The target is a DUF4259 domain-containing protein from Flavobacteriales, possibly one domain of the full protein, with the sequence: MIVEENYIQKAGGDSADNVNLSDIRKAILELSKMDDEHGAFWVGIFGPEIDEVVLEVHKDLTLIGNFDGTAENEIKKVAKNWNEVESNFELLLNGNLTELKKRLKKN

The starting design is a minibinder of 80 residues: NILGAEFDNGERAEKDVEFKNGDIVAVLESKDGKTYVVVILDEDLNELMRFEDIFTDIADAKYFMAKAAKDRRREVKRQQ

Predicted starting complex, target first:
């Protein structure tokens, strides 16, 4: 799907628009240094066929995908490592939502 | 940003997220410095909404503010 814009929101309050994978890598480094309870960031995307899809990550490698704006339909997965986390954000930024959803559902 | 802004009731802004439409989601510290709340302000710093949650740890308040700001982005986008 076409991604028109994106944003990052960090748990410490900082945010930015139109981030790329390099920005995500920096955010992961910052996240690894935060305390376990509050370490998190969100990346959201918008497009002509995308109302909003949000991928959230925590310091403990928990990924949470929100594809329809409801808490009931969030998809949660604990990633094996930060490389897996990064690859899921790359799928999000590229609008490859079918593959992203499939990966989040896989144990 | 509005860091350090002081309101009539003695609350002070400790962190914020500003949106293109002028709205601001902010953490306010209480006058006595012991508690924090999260609010939504307009561009003139009028209070549009105050969340009922009260925090004693600023990291908890910032986390709540970040979630509120994330949710607000959807609303701001729909206004475009």
């Amino acid at each position: 799907m076409i991604v028109e814009e994106n944003y990052i929101q960090k748990a410490g309050g900082d945010s930015a628009d139109n981030v790329n994978l390099s920005d995500i890598r920096k955010a992961i480094l910052e996240l690894s240094k935060m305390d376990d309870e509050h370490g998190a960031f969100w990346v959201g995307i918008f497009g002509p066929e995308i109302d909003e899809v949000v991928l959230e990550v925590h310091k403990d490698l928990t990924l949470i995908g929100n594809f329809d704006g409801t808490a009931e339909n969030e998809i949660k997965k604990v990633a094996k490592n930060w490389n897996e986390v990064e690859s899921n954000f790359e799928l999000l930024l590229n609008g490859n939502l079918t593959e992203l959803k499939k990966r989040l559902k896989k144990n | 940003n509005i860091l350090g802004a002081e309101f009539d009731n003695g609350e002070r802004a400790e962190k914020d997220v500003e949106f293109k439409n002028g709205d601001i989601v902010a953490v306010l510290e209480s006058k006595d410095g012991k508690t924090y709340v999260v609010v939504i302000l307009d561009e003139d710093l009028n209070e549009l909404m105050r969340f009922e949650d009260i925090f004693t740890d600023i990291a908890d308040a910032k986390y709540f503010m970040a979630k509120a700001a994330k949710d607000r982005r959807r609303e701001v986008k729909r206004q475009q």

The site lies mostly on the target's strands and the loops beside them. It includes the aromatic residues Y7, H38, W42 and F46, a stretch of small residues from A11 to G13, and the acidic residues E5, D14, D17, D51, E52 and E56. The binder meets it mainly with its first helix, at positions 59 to 78, and with K15 on its second strand.

All structures and binding outcomes here are computed predictions, with no experimental measurement behind them. Each variant is compared with the baseline, the best design up to that point.

We begin with K to E at position 77 of the binder helix, which scores below the starting design. The lysine forms a salt bridge with the target's E5 and packs against its F46. Glutamate keeps the F46 contact but loses the bridge, and the binder's K70 also loses contact with the target's Y7. Placing a negative charge near an acidic part of the target is a plausible cause. K77 stays.

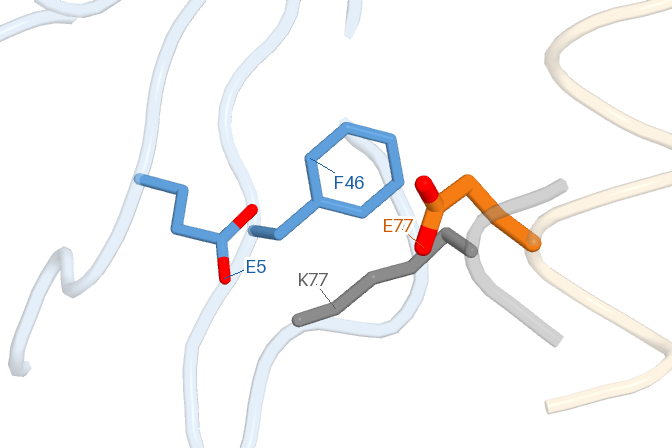
K to E at position 77 with target E5 and F46; in the close-ups the old side chain is gray, the new one orange and the target's residues blue. In every panel, a dashed line is a polar contact in that particular model; the discussion ignores those that don't recur across predictions.

K to L at position 62, early in the helix, is predicted to be beneficial. Lysine rests against the target's G12, whereas leucine only grazes A11 and G12. Elsewhere, binder K15 gains packing against target D14, and binder A66 loses contact with target W42. A moderately sized nonpolar side chain may suit this uncharged loop, but the contacts offer no clear explanation. L62 enters the baseline.

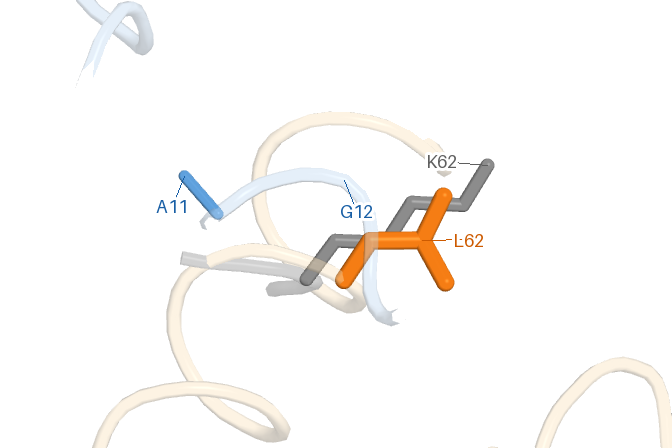
K to L at position 62, with target A11 and G12.

Changing K to R at position 70, in the middle of the helix, is expected to reduce affinity. Lysine packs against the target's Y7 and W42; arginine keeps W42, leaves Y7 and forms a salt bridge with E56. The contact with W42 is also regained by binder A66 and lost by binder Y63. The larger side chain may disturb packing around this tryptophan by more than the new charge pair repays, and it is not kept.

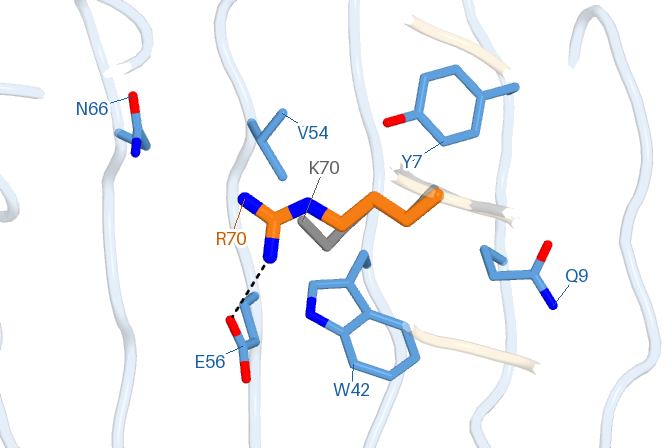
K to R at position 70, with target Y7, Q9, W42, V54, E56 and N66.

The variant with K to H at position 77 is superior to the baseline by the score. Histidine packs against the target's F46, as lysine does, and gives up the salt bridge to E5, so that bridge is dispensable. Glutamate's difficulty is therefore more likely its negative charge than the missing bridge. A largely neutral ring may be a good partner for phenylalanine, though no new contact accounts for the gain. H77 joins L62 in the baseline.

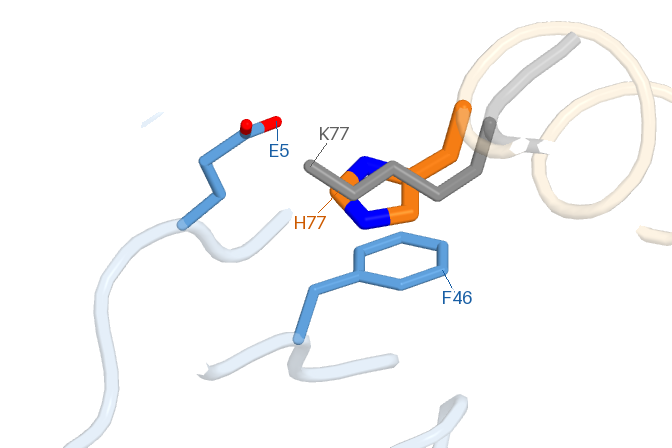
K to H at position 77, with target E5 and F46.

Next, K to E at position 67 of the helix is predicted to destabilize the complex severely. Both side chains lie against the target's W42, but glutamate brings its negative charge close to the target's E56. Binder Y63 loses W42 and binder K70 loses Y7 and Q9, while binder A66 picks up W42. Repulsion from E56 probably unsettles the packing along this part of the helix. The baseline keeps K67.

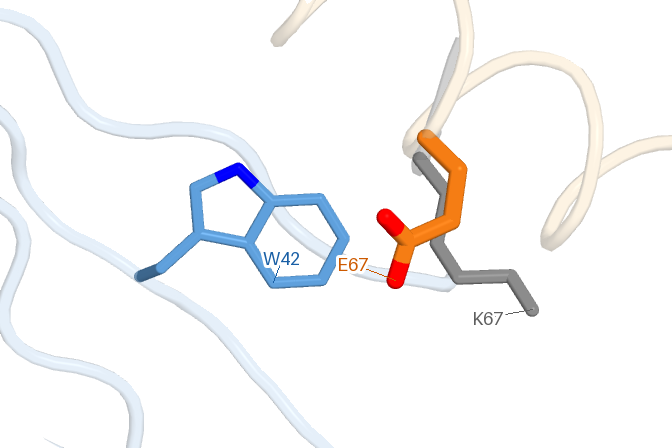
K to E at position 67, with target W42.

With A to P at position 59, the predicted effect is neutral. Alanine and proline both pack against the target's H38. Proline usually disrupts helices because it lacks a backbone NH, but it is often tolerated near a helix's beginning, which may be the case here. With nothing gained, A59 remains.

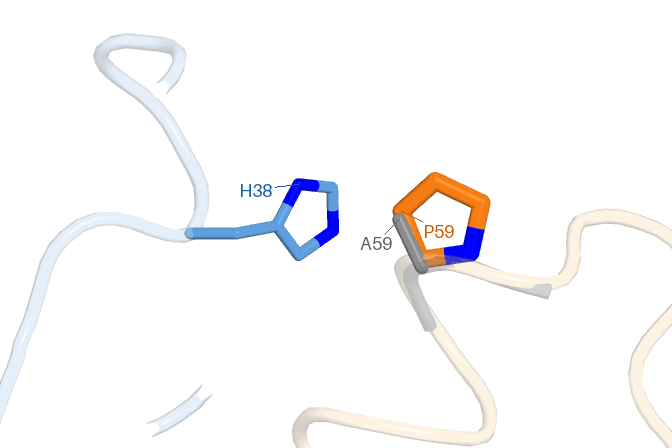
A to P at position 59, with target H38.

Y to N at position 63 scores far below the baseline. This helix tyrosine packs against the target's A11, H38 and W42, and its backbone forms a hydrogen bond with that of A11. Asparagine retains only a glancing contact with A11. Binder A66 gains W42, and binder K70 trades Q9 for the target's V54, but these shifts do not compensate. A small polar side chain apparently cannot replace a broad ring that spans three target residues, so Y63 is retained.

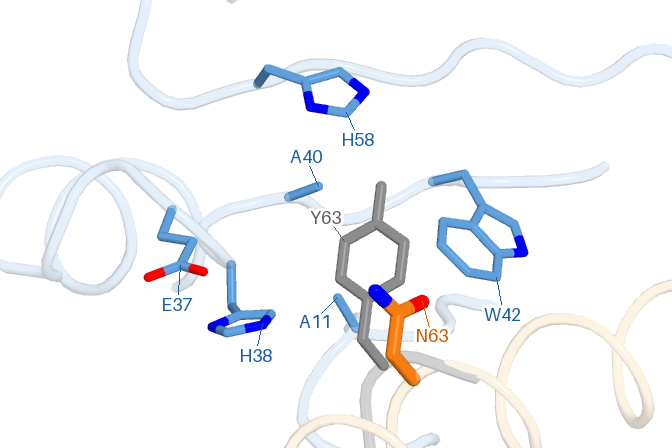
Y to N at position 63, with target A11, E37, H38, A40, W42 and H58.

On the binder's second strand, K to S at position 15 is predicted to be deleterious. Lysine lies along the target's G13 and D14 and forms a salt bridge with D14, while serine makes no lasting contact with the target. A second salt bridge, from binder K20 to target E5, also disappears. Serine presumably lacks both the reach and the charge to engage D14, and the substitution is dropped.

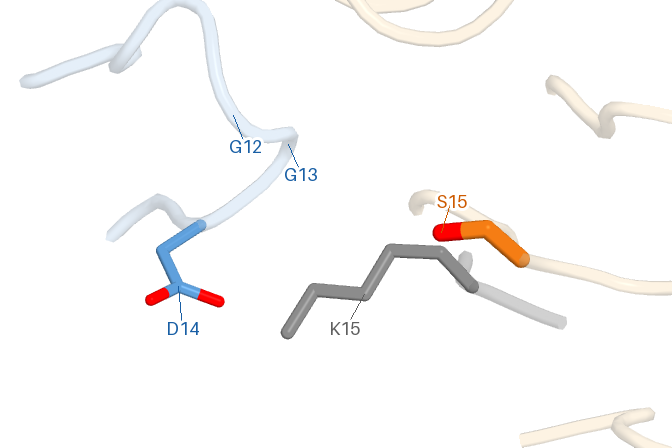
K to S at position 15, with target G12, G13 and D14.

Substituting R to I at position 73 is expected to reduce affinity sharply. From the later part of the helix, arginine packs against the target's Y7 and forms a salt bridge with D17. Isoleucine keeps Y7 and adds F46, but cannot pair with the aspartate. The result suggests that this charge pair is worth much more than additional nonpolar contact. R73 stays.

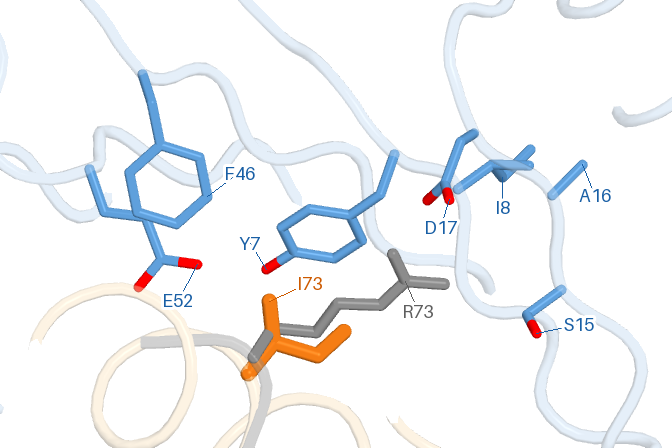
R to I at position 73, with target Y7, I8, S15, A16, D17, F46 and E52.

A to D at position 66 of the helix gives a variant that is greatly inferior by the score. Alanine sits against the target's Q9 and A11. Aspartate touches A11 and W42 and forms hydrogen bonds with the backbone of G12 and G13. Other contacts rearrange too: binder K15 and V17 gain target G12 and G13 respectively, and binder K70 pairs with target E56, but binder A59 and D60 both let go of target H38.

A larger, charged group in this close-fitting spot probably shifts the helix and is costly to strip of water. New hydrogen bonds alone do not make a better design, and A66 is kept.

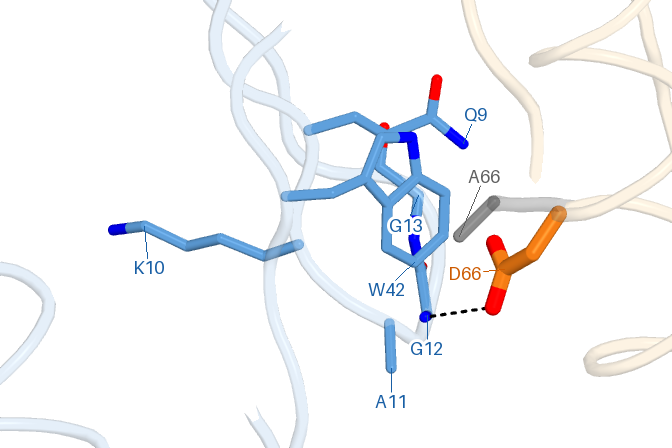
A to D at position 66, with target Q9, K10, A11, G12, G13 and W42.

Back on the strand, K to Q at position 15 scores below the baseline. Glutamine only brushes the target's G12 and G13, giving up lysine's packing on G13 and D14 and its salt bridge with D14. Since both a short and a longer neutral side chain fall short, the positive charge is probably what matters. The baseline retains K15.

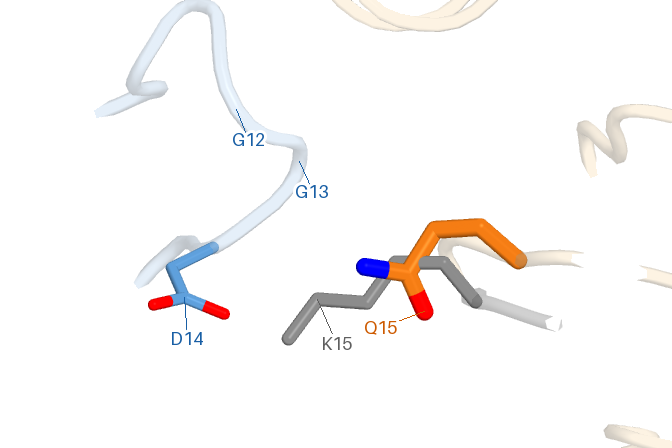
K to Q at position 15, with target G12, G13 and D14.

L to Y at position 62 is predicted to destabilize the complex. In the current baseline leucine packs against the target's G12, and tyrosine does the same, so the contacts do not explain the difference. One possibility is that the bulkier ring fits less comfortably beside the loop. L62 remains.

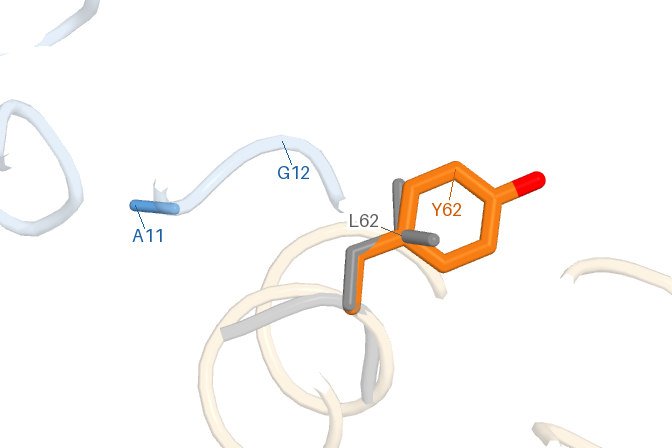
L to Y at position 62, with target G12.

For D to T at position 60, near the start of the helix, the predicted effect is deleterious. Aspartate forms a hydrogen bond with the target's H38 but lies close to the similarly charged E37. Threonine keeps the hydrogen bond and removes that charge conflict, yet binder A59 loses its packing on H38. Aspartate often favors the first turn of a helix, so it may help hold this end in position. D60 stays.

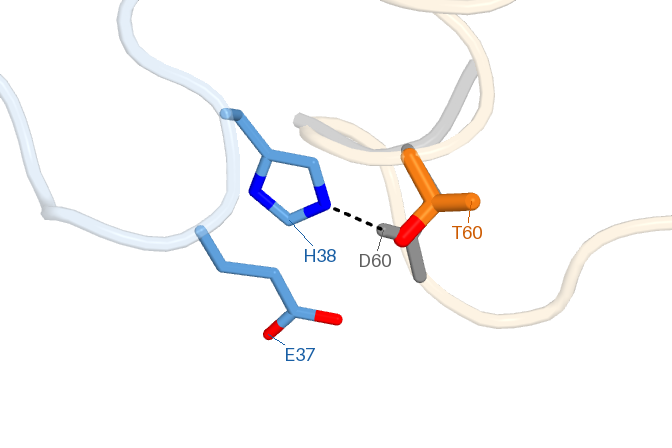
D to T at position 60, with target E37 and H38.

The variant carrying K to A at position 70 is inferior by the score. Lysine now packs against the target's Y7, Q9 and W42, and alanine keeps only the latter two. Binder Y63 gains target H58, binder A66 gains W42, and binder R74 forms a salt bridge with target D51, without offsetting the change. A methyl group may simply fill too little of the space beside W42. Alanine is not adopted.

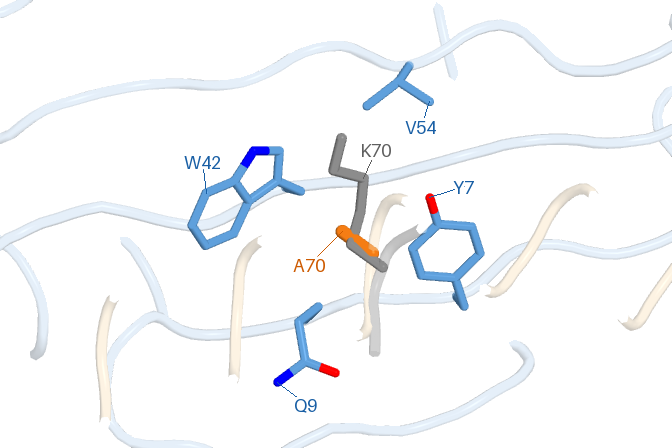
K to A at position 70, with target Y7, Q9, W42 and V54.

R to E at position 74 of the helix is predicted to be strongly deleterious. Arginine both packs against the target's E52 and forms a salt bridge with it. Glutamate stays against E52, now setting two negative charges together. The bridges from binder K20 to target E5 and from binder R78 to target D51 are lost as well. Turning attraction into repulsion at this acidic loop is the likely cause, and R74 is retained.

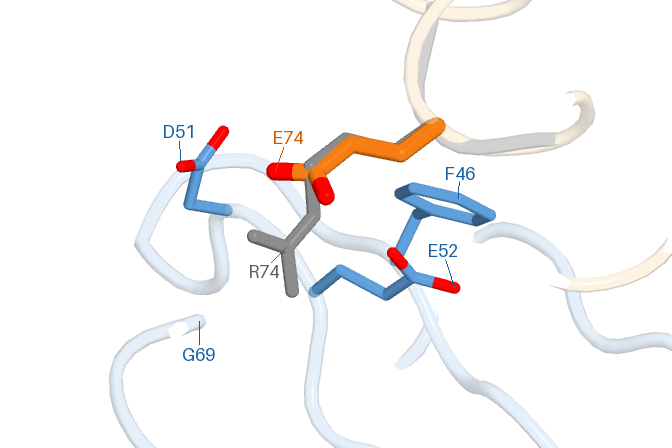
R to E at position 74, with target F46, D51, E52 and G69.

K to V at position 70 is expected to enhance affinity. Valine keeps lysine's contacts with the target's Q9 and W42 and exchanges Y7 for V54, while binder A66 gains W42. Neither a positive charge nor contact with Y7 is thus required here. Taken with arginine and alanine, this suggests a preference for a compact nonpolar side chain with enough bulk to reach V54. V70 is carried forward with L62 and H77.

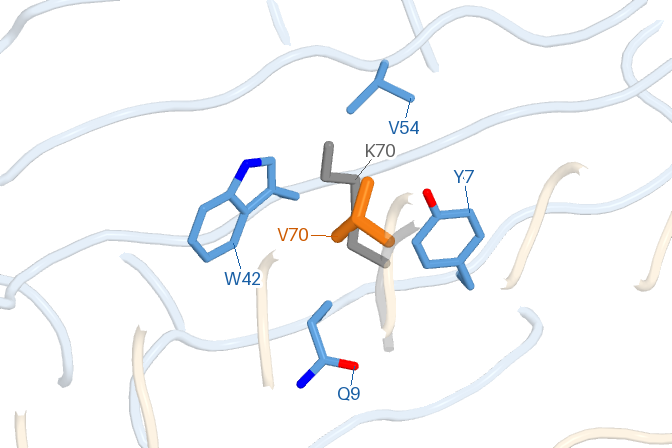
K to V at position 70, with target Y7, Q9, W42 and V54.

On this new baseline, A to P at position 59 scores about level. Either residue again packs against the target's H38, so the valine farther along the helix has not visibly changed what this position tolerates. Alanine stays.

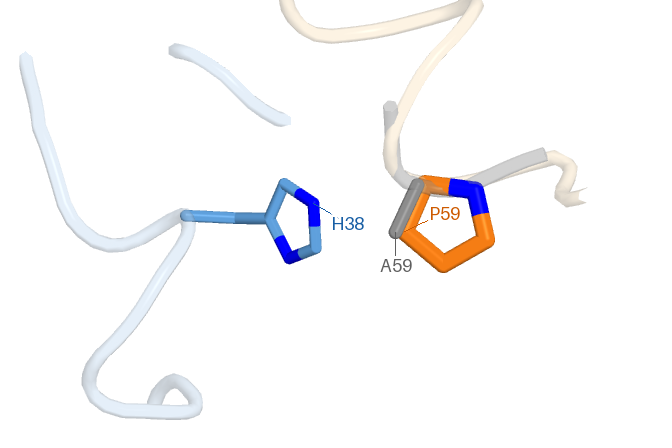
A to P at position 59, with target H38.

E to K at position 18, on the binder's second strand, is predicted to be neutral. Neither side chain makes a sustained contact with the target. Added positive charge seems to offer little, even against an acidic site, when it has no partner within reach. E18 is kept.

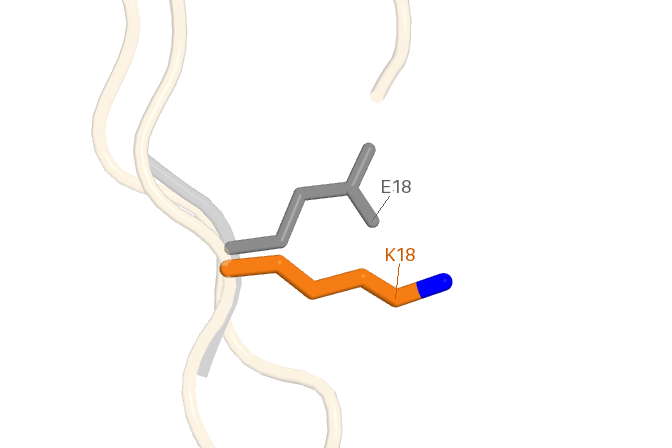
E to K at position 18, with no target residue near enough to be drawn.

The best design overall carries K to L at position 62, K to V at position 70 and K to H at position 77. It scores far above the starting design, and its interface is predicted with confidence. Its sequence is: NILGAEFDNGERAEKDVEFKNGDIVAVLESKDGKTYVVVILDEDLNELMRFEDIFTDIADALYFMAKAAVDRRREVHRQQ

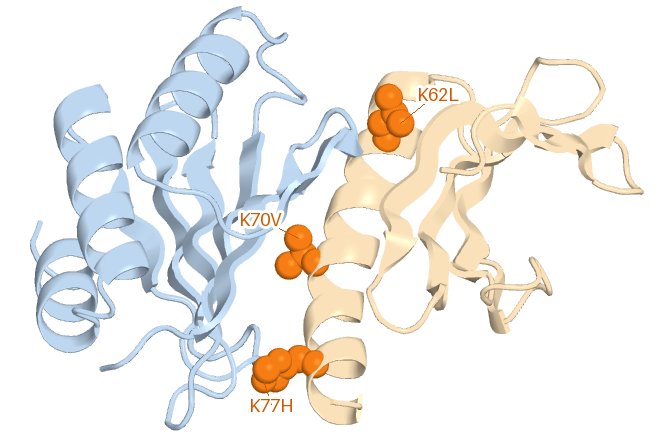
The whole final complex, with the target pale blue, the binder pale orange and the side chains that differ from the start as orange spheres.

Against this target, the predictions favor a helix with a closely packed center around the target's W42. On the binder, that means a large aromatic residue such as Y63 spanning target A11, H38, W42 and H58, a small residue at 66, and a compact nonpolar one such as V70 against Q9, W42 and V54. Leucine is preferred at binder position 62 beside target G12, and histidine at 77 against target F46. At the start of the helix, binder D60 is favored over threonine for the hydrogen bond to target H38, and position 59 accepts alanine or proline.

Around this center, the predictions favor positive side chains with specific acidic partners: binder K15 with target D14, R73 with D17, and R74 with E52. They disfavor removing those charges, replacing the ring at 63 with a small polar group, enlarging position 62 to tyrosine, or using arginine or alanine at 70. The most consistent thing to avoid is new negative charge on the contact face of the helix, which is predicted to weaken binding at position 77 and to weaken it greatly at 66, 67 and 74.